Fitting a nanobody to a Dyadobacter DUF4907 protein

A phenylalanine sits in a loop of the target, a DUF4907 domain-containing protein from Dyadobacter, and the starting nanobody gathers side chains around its ring.

Target: MLKSIRYKIQVAALVVLWGGYLVSCKKGKESSAQHITLPHLKVEAVQYTATAWGYRIYEDTTLIIEQKYLPGIPGTKGFETEALALRTGKLVEKKLKSGVFPPTVTKKELDSLGVKY

Starting nanobody: QVQLVESGGGLVQAGGSLRLSCAASGRTLSNYFLGWFRQAPGKEREFVAAILWSSDTTYYADSVKGRFTISRDNAKNTVYLQMNSLKPEDTAVYYCAAISMILGKPSNNWVAYWGQGTQVTVSS

Folding the sequences together gives this model.
Amino acid sequence: MLKSIRYKIQVAALVVLWGGYLVSCKKGKESSAQHITLPHLKVEAVQYTATAWGYRIYEDTTLIIEQKYLPGIPGTKGFETEALALRTGKLVEKKLKSGVFPPTVTKKELDSLGVKY
Amino acid sequence: QVQLVESGGGLVQAGGSLRLSCAASGRTLSNYFLGWFRQAPGKEREFVAAILWSSDTTYYADSVKGRFTISRDNAKNTVYLQMNSLKPEDTAVYYCAAISMILGKPSNNWVAYWGQGTQVTVSS
Repeated sequence: MLKSIRYKIQVAALVVLWGGYLVSCKKGKESSAQHITLPHLKVEAVQYTATAWGYRIYEDTTLIIEQKYLPGIPGTKGFETEALALRTGKLVEKKLKSGVFPPTVTKKELDSLGVKY
Repeated sequence: QVQLVESGGGLVQAGGSLRLSCAASGRTLSNYFLGWFRQAPGKEREFVAAILWSSDTTYYADSVKGRFTISRDNAKNTVYLQMNSLKPEDTAVYYCAAISMILGKPSNNWVAYWGQGTQVTVSS
């Protein structure tokens, strides 16, 4: 929700306009107001062993996350499938894009994703 | 290994400003986030701000957004935390941290290196 007038004043270096028209020239100016323009993140699943998957997350070309083992679970168990690793990596990407840091994954979130541990 | 040395803490009145510095030495930090945590008496250490060393990507705790700004000077291997509009609840020991999320540790302990801490006290 970007409706607060105080929000716009607080981030005055960012974007001044809010409203129904999607201000195309404002999109060009968003690059100078970086704290609301999220990095280009890419998630990939990686197979580490015959039975274990993990994920990597890149900002542009820089590897920033490599998760070989199930996050938040003691031990060295990886994800059982490519799909589970990718779903979990996408959750972490979503956390980073929404400004959540560190992008911790809880056991409840793993349960919701269908990850077994 | 990596050593982190904080400076710039002190006593300031509410509404005032301070700038913390954290000088890093040792290994290359290219895939690290550098940042700040803080710990008030009787509370757990909490995240404040971080910057990816190789870019301008930053993250802030909700409690400091709009008031604190993290920045870096790669030539000096230094990160800064500009703290404006300080409040008594910002009173804490502030720790510089080097955060690596490579190789995905099984716990939530991504901080590879801590600084010694610097006291910030905001009086009313």

That ring is the target's Phe101; numbering is sequential along each chain, not an antibody scheme. All structures and binding outcomes here are computed, not measured. Each variant makes swaps in the nanobody and is compared with the reference, the best design so far, which carries forward unless replaced.

1. What follows from valine in place of Ile102, glycine in place of Lys105 and methionine in place of Pro106? In CDR3, Ile102 lies against target Leu63, Ile64 and Ile65, Lys105 grazes target Gln67, and Pro106 hydrogen-bonds through its backbone to target Gly72 and Ile73. Prediction: binding is about unchanged. Valine keeps its partners and glycine's backbone bonds to Gln67, perhaps offsetting methionine's lost contacts.

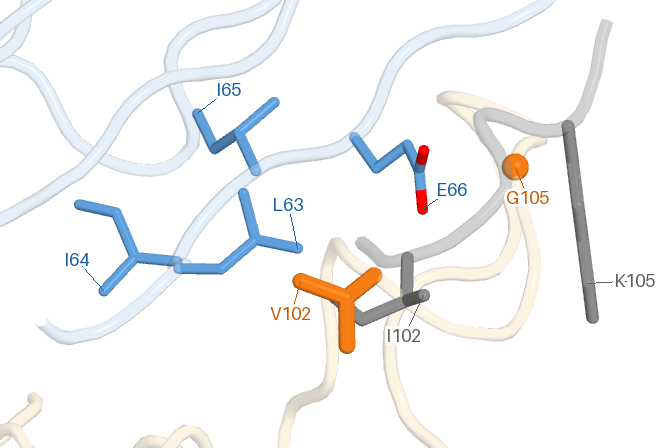
Valine at 102 and glycine at 105 beside target Leu63 to Glu66, with old side chains gray, new ones orange and target residues blue. Dashes in these pictures mark polar contacts in a single prediction; only those that persist from model to model count as bonds in the text.

2. How about threonine in place of Ser107, a CDR3 residue with no lasting target contact? Prediction: binding stays level. Threonine is equally unengaged, and Pro106 loses its backbone bonds to the target at no apparent cost.

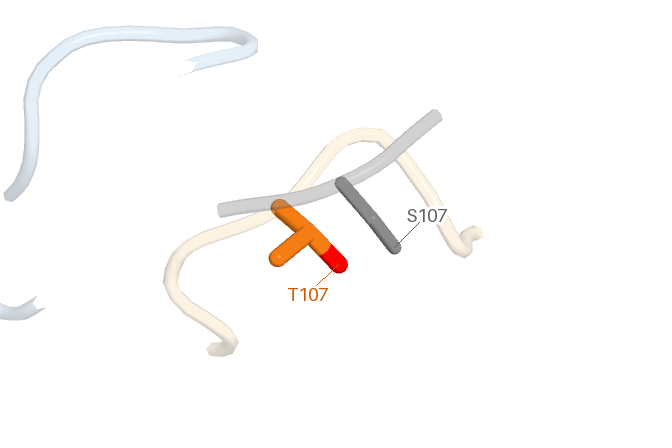
Threonine in place of Ser107, with no target residue near enough to draw.

3. What does isoleucine in place of Trp110 do? This CDR3 ring rests against target Pro102 and Thr104. Prediction: binding is stronger, and this variant becomes the reference. Isoleucine touches only Pro102, while the binder's Asn108 bonds to the backbone of target Gly72 and Pro106 gives up its backbone bonds. The smaller side chain may let CDR3 settle differently.

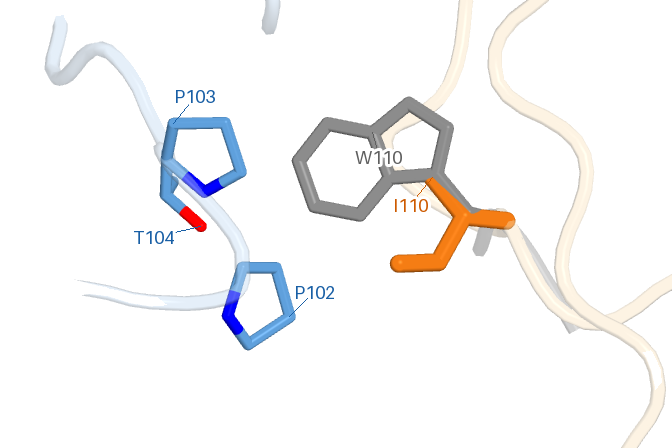
Isoleucine in place of Trp110, beside target Pro102, Pro103 and Thr104.

4. And valine in place of Ile102 alone, where isoleucine now touches target Leu63? Prediction: binding is much the same. The nanobody repositions and valine meets target Leu63 through Glu66, but binder Asn31 and Leu103 lose hydrogen bonds to that strand. Either branched hydrocarbon seems to fit.

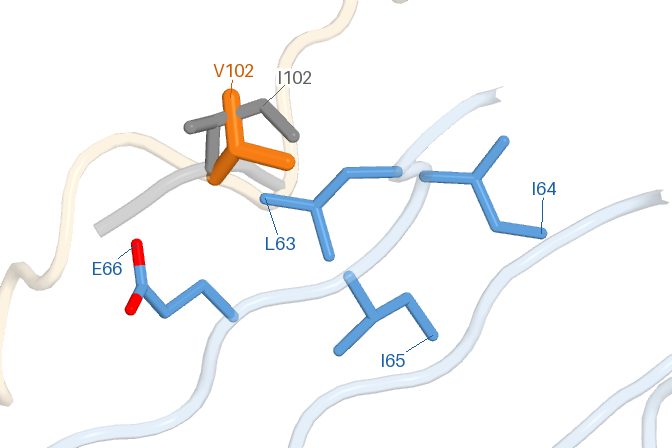
Valine in place of Ile102 near target Leu63 to Glu66, with the old binder overlaid on the new pose.

5. What comes of lysine in place of Ser30, valine in place of Phe33 and arginine in place of Pro106? In CDR1, Ser30 skims target Thr62 and Phe33 contacts target Ile64 and Phe101; Pro106 now lies against target Tyr69 and Gly75. Prediction: binding is far weaker, with no reliable placement of the nanobody. Losing the ring at 33 could matter, but no swap is isolated.

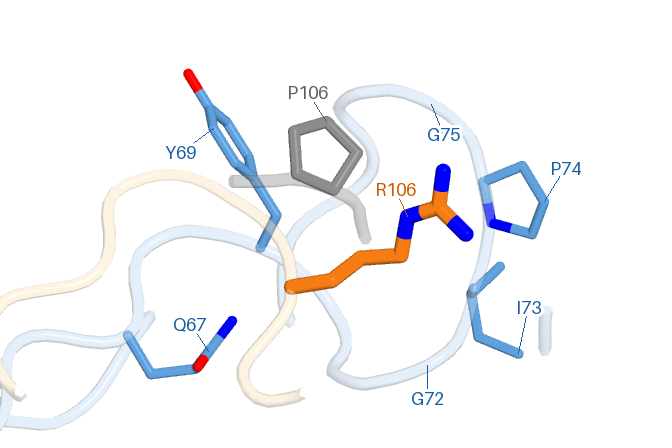
Arginine in place of Pro106, with target Gln67, Tyr69 and Gly72 to Gly75.

6. How does asparagine in place of Tyr59 fare? This CDR2 ring spans target Leu96, Gly99 and Phe101. Prediction: the variant binds far worse. No dependable complex emerges; a short polar amide probably cannot cover this largely nonpolar patch.

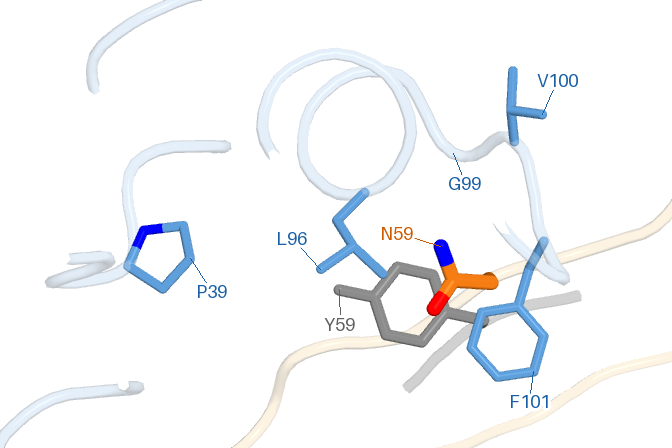
Asparagine in place of Tyr59, with target Leu96, Gly99 and Phe101.

7. What about aspartate in place of Ser30, glutamine in place of Ser55 and isoleucine in place of Thr58? Ser30 grazes target Thr62; in CDR2, Ser55 hydrogen-bonds to target Glu59 and Thr58 holds no contact. Prediction: binding is weaker. Glutamine bonds to Thr62 instead, and binder Leu103 loses its backbone bond to target Glu66. A short hydroxyl may suit Glu59 better, though any of the swaps could contribute.

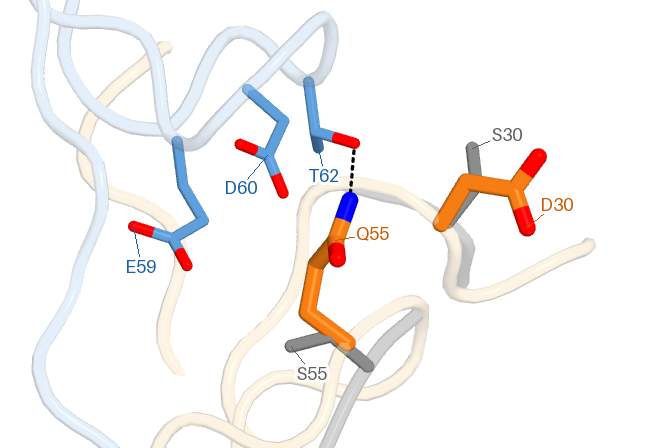
Glutamine at 55 and aspartate at 30, near target Glu59, Asp60 and Thr62.

8. Does valine in place of Thr58 matter, given that threonine makes no regular target contact? Prediction: binding holds about even. Valine finds no partner either, so the hydroxyl appears dispensable.

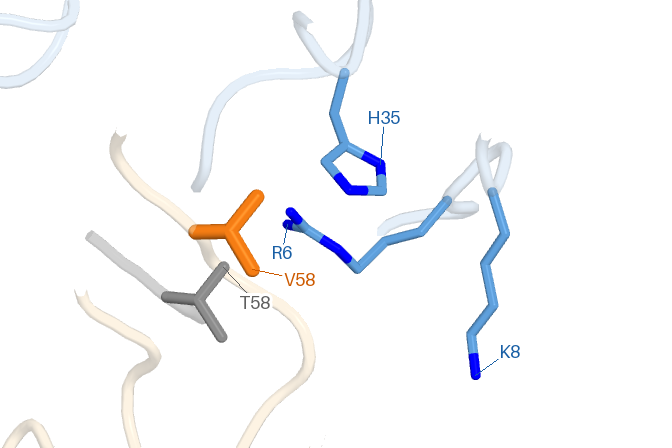
Valine in place of Thr58, with target Arg6, Lys8 and His35.

9. What happens with histidine in place of Phe33, tyrosine in place of Thr57 and serine in place of Pro106? Phe33 touches target Ile64 and Phe101, CDR2's Thr57 touches target Pro39 and bonds to Glu59, and Pro106 meets target Tyr69 and Gly75. Prediction: binding is much weaker. The nanobody moves: histidine bonds to Ile64's backbone but leaves Phe101, tyrosine lies along target Thr37 to Pro39 without the Glu59 bond, and serine disengages. These losses may add up.

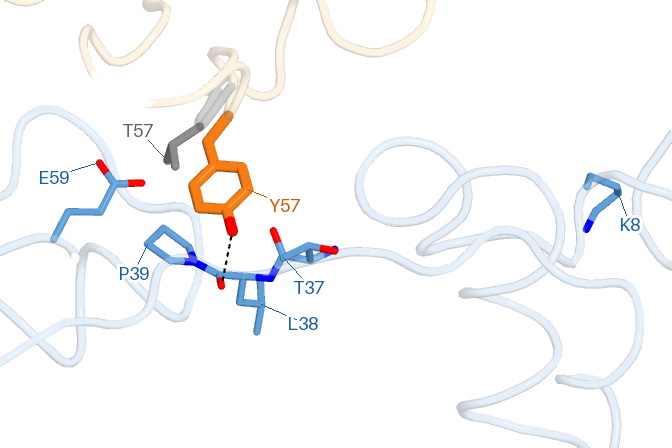
Tyrosine in place of Thr57, near target Thr37 to Pro39 and Glu59.

10. What of alanine in place of Ser54, a CDR2 residue that brushes target Thr62? Prediction: binding is essentially unaltered. Alanine brushes it too, suggesting this hydroxyl contributes little.

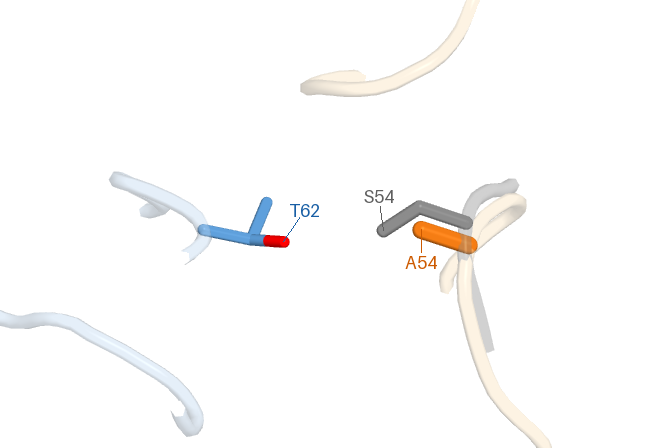
Alanine in place of Ser54, beside target Thr62.

11. Where do isoleucine in place of Thr57, methionine in place of Tyr59 and aspartate in place of Met101 lead? Thr57 bonds to target Glu59, and Tyr59 covers target Leu96, Gly99 and Phe101. CDR3's Met101 nestles among target Ile65, Phe101 and Pro103, pairing backbones with Glu66. Prediction: the variant binds far worse. In an altered orientation, isoleucine cannot make the hydroxyl bond, methionine keeps Phe101 but leaves Leu96 and Gly99, and aspartate loses contact. Charge plausibly suits that greasy recess poorly, but the effects are entangled.

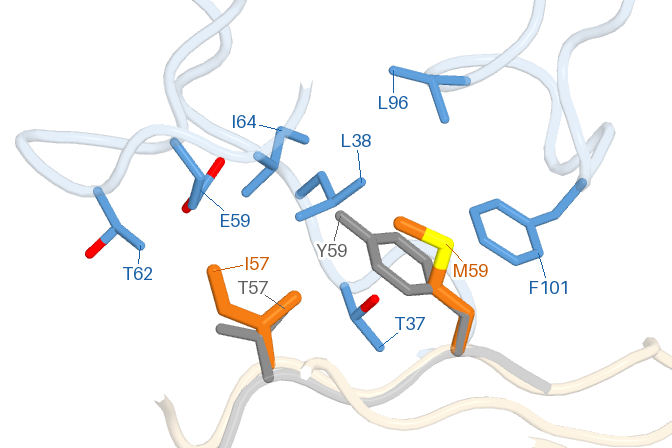
Methionine at 59 and isoleucine at 57 near target Glu59, Leu96 and Phe101, with the old binder overlaid on the new pose.

12. What does leucine in place of Ile110, which rests against target Pro102, bring? Prediction: binding is far weaker. Leucine still reaches Pro102, but the nanobody shifts, and its Asn31 and Asn108 lose bonds to the target backbone. The local contact does not explain this; branching position may influence the loop's shape.

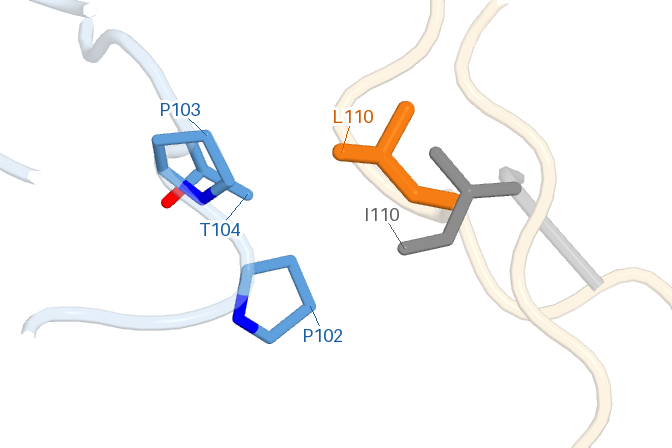
Leucine in place of Ile110, beside target Pro102, Pro103 and Thr104.

13. How does arginine in place of Tyr59 play out over target Leu96, Gly99 and Phe101? Prediction: the variant binds much worse. Arginine keeps Phe101 and forms a salt bridge with target Glu59, but abandons Leu96 and Gly99. The charge pair apparently cannot repay the lost ring.

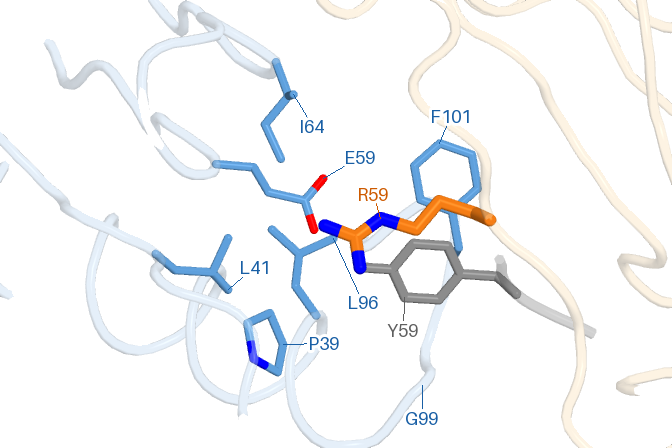
Arginine in place of Tyr59, with target Glu59, Leu96, Gly99 and Phe101.

14. And leucine in place of Tyr59, at that same target patch? Prediction: binding is far weaker. The nanobody reorients, and leucine touches only target Phe101. Hydrophobicity alone seems insufficient; the replacements tried here all lack tyrosine's broad, flat ring.

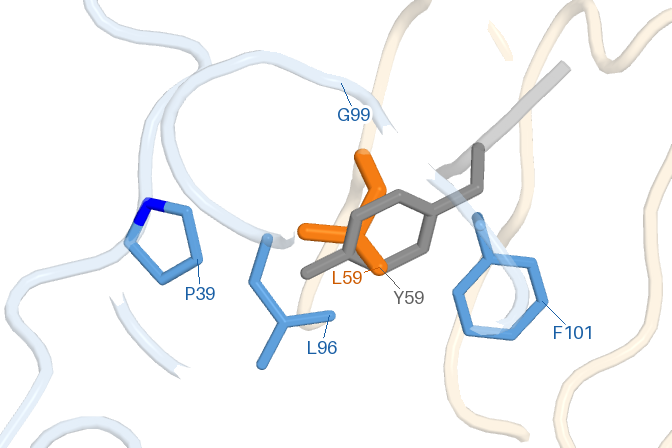
Leucine in place of Tyr59, with target Leu96, Gly99 and Phe101.

15. What results from phenylalanine in place of Ile99, a CDR3 neighbor of target Phe101? Prediction: binding is much weaker. The new ring still meets Phe101, but binder Asn31, Leu52 and Tyr59 lose contacts with target Leu63, Glu59 and Gly99, respectively. Extra bulk may crowd the cluster.

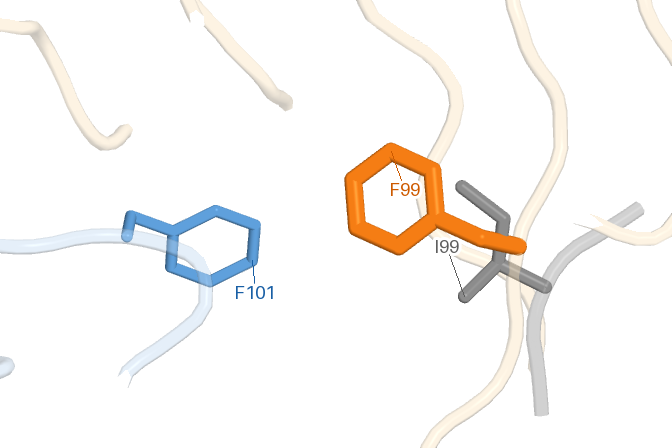
Phenylalanine in place of Ile99, beside target Phe101.

16. What about isoleucine in place of Thr28, tyrosine in place of Phe33 and glycine in place of Asp56? Phe33 contacts target Ile64 and Phe101, while Thr28 in CDR1 and Asp56 in CDR2 have no lasting partners. Prediction: the variant binds better and becomes the reference. The nanobody adjusts its seat, tyrosine keeps Phe101 but not Ile64, and the other positions remain unengaged. The contacts do not explain the gain, and no single swap can claim it.

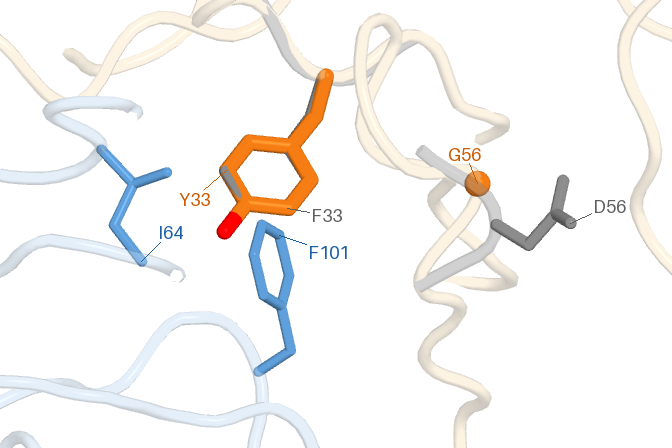
Tyrosine at 33 and glycine at 56 with target Ile64 and Phe101, the old binder overlaid on the new pose.

This variant is the best overall, carrying Ile28, Tyr33, Gly56 and Ile110. Its interface is confidently modelled, and it is predicted to bind far better than the start.

Final nanobody: QVQLVESGGGLVQAGGSLRLSCAASGRILSNYYLGWFRQAPGKEREFVAAILWSSGTTYYADSVKGRFTISRDNAKNTVYLQMNSLKPEDTAVYYCAAISMILGKPSNNIVAYWGQGTQVTVSS

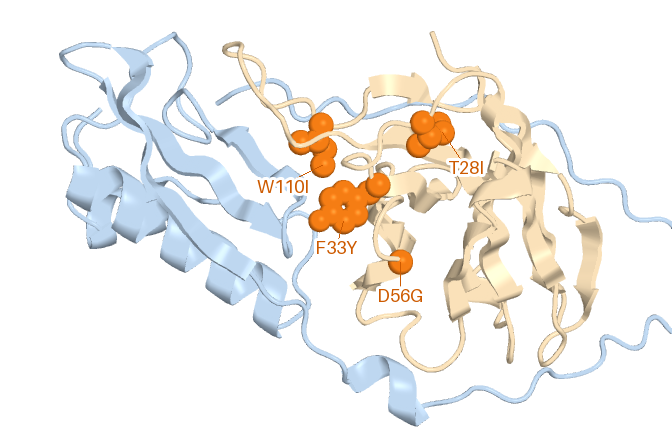
The final complex, target pale blue and nanobody pale orange, with side chains that differ from the start as orange spheres.

So what does this target want? The predictions favor enclosing its Phe101 with the binder's Tyr33, Phe47, Ala50, Tyr59, Ile99 and Met101. Tyrosine at 59 and isoleucine at 99 have the clearest support. Against target Pro102, isoleucine at 110 is preferred to tryptophan and especially leucine.

Along the target's strands, the favored design keeps short hydroxyls at 55 and 57 for Glu59, Asn31 bonded to Leu63's backbone, and Met101 and Leu103 pairing backbones with Glu66. Binder position 102 accepts isoleucine or valine, while 54, 58 and 107 tolerate the conservative swaps tried.

The predictions argue against shrinking or charging binder position 59 and against enlarging 99. Less certainly, since those swaps came in groups, they discourage valine or histidine at 33 and aspartate at 101.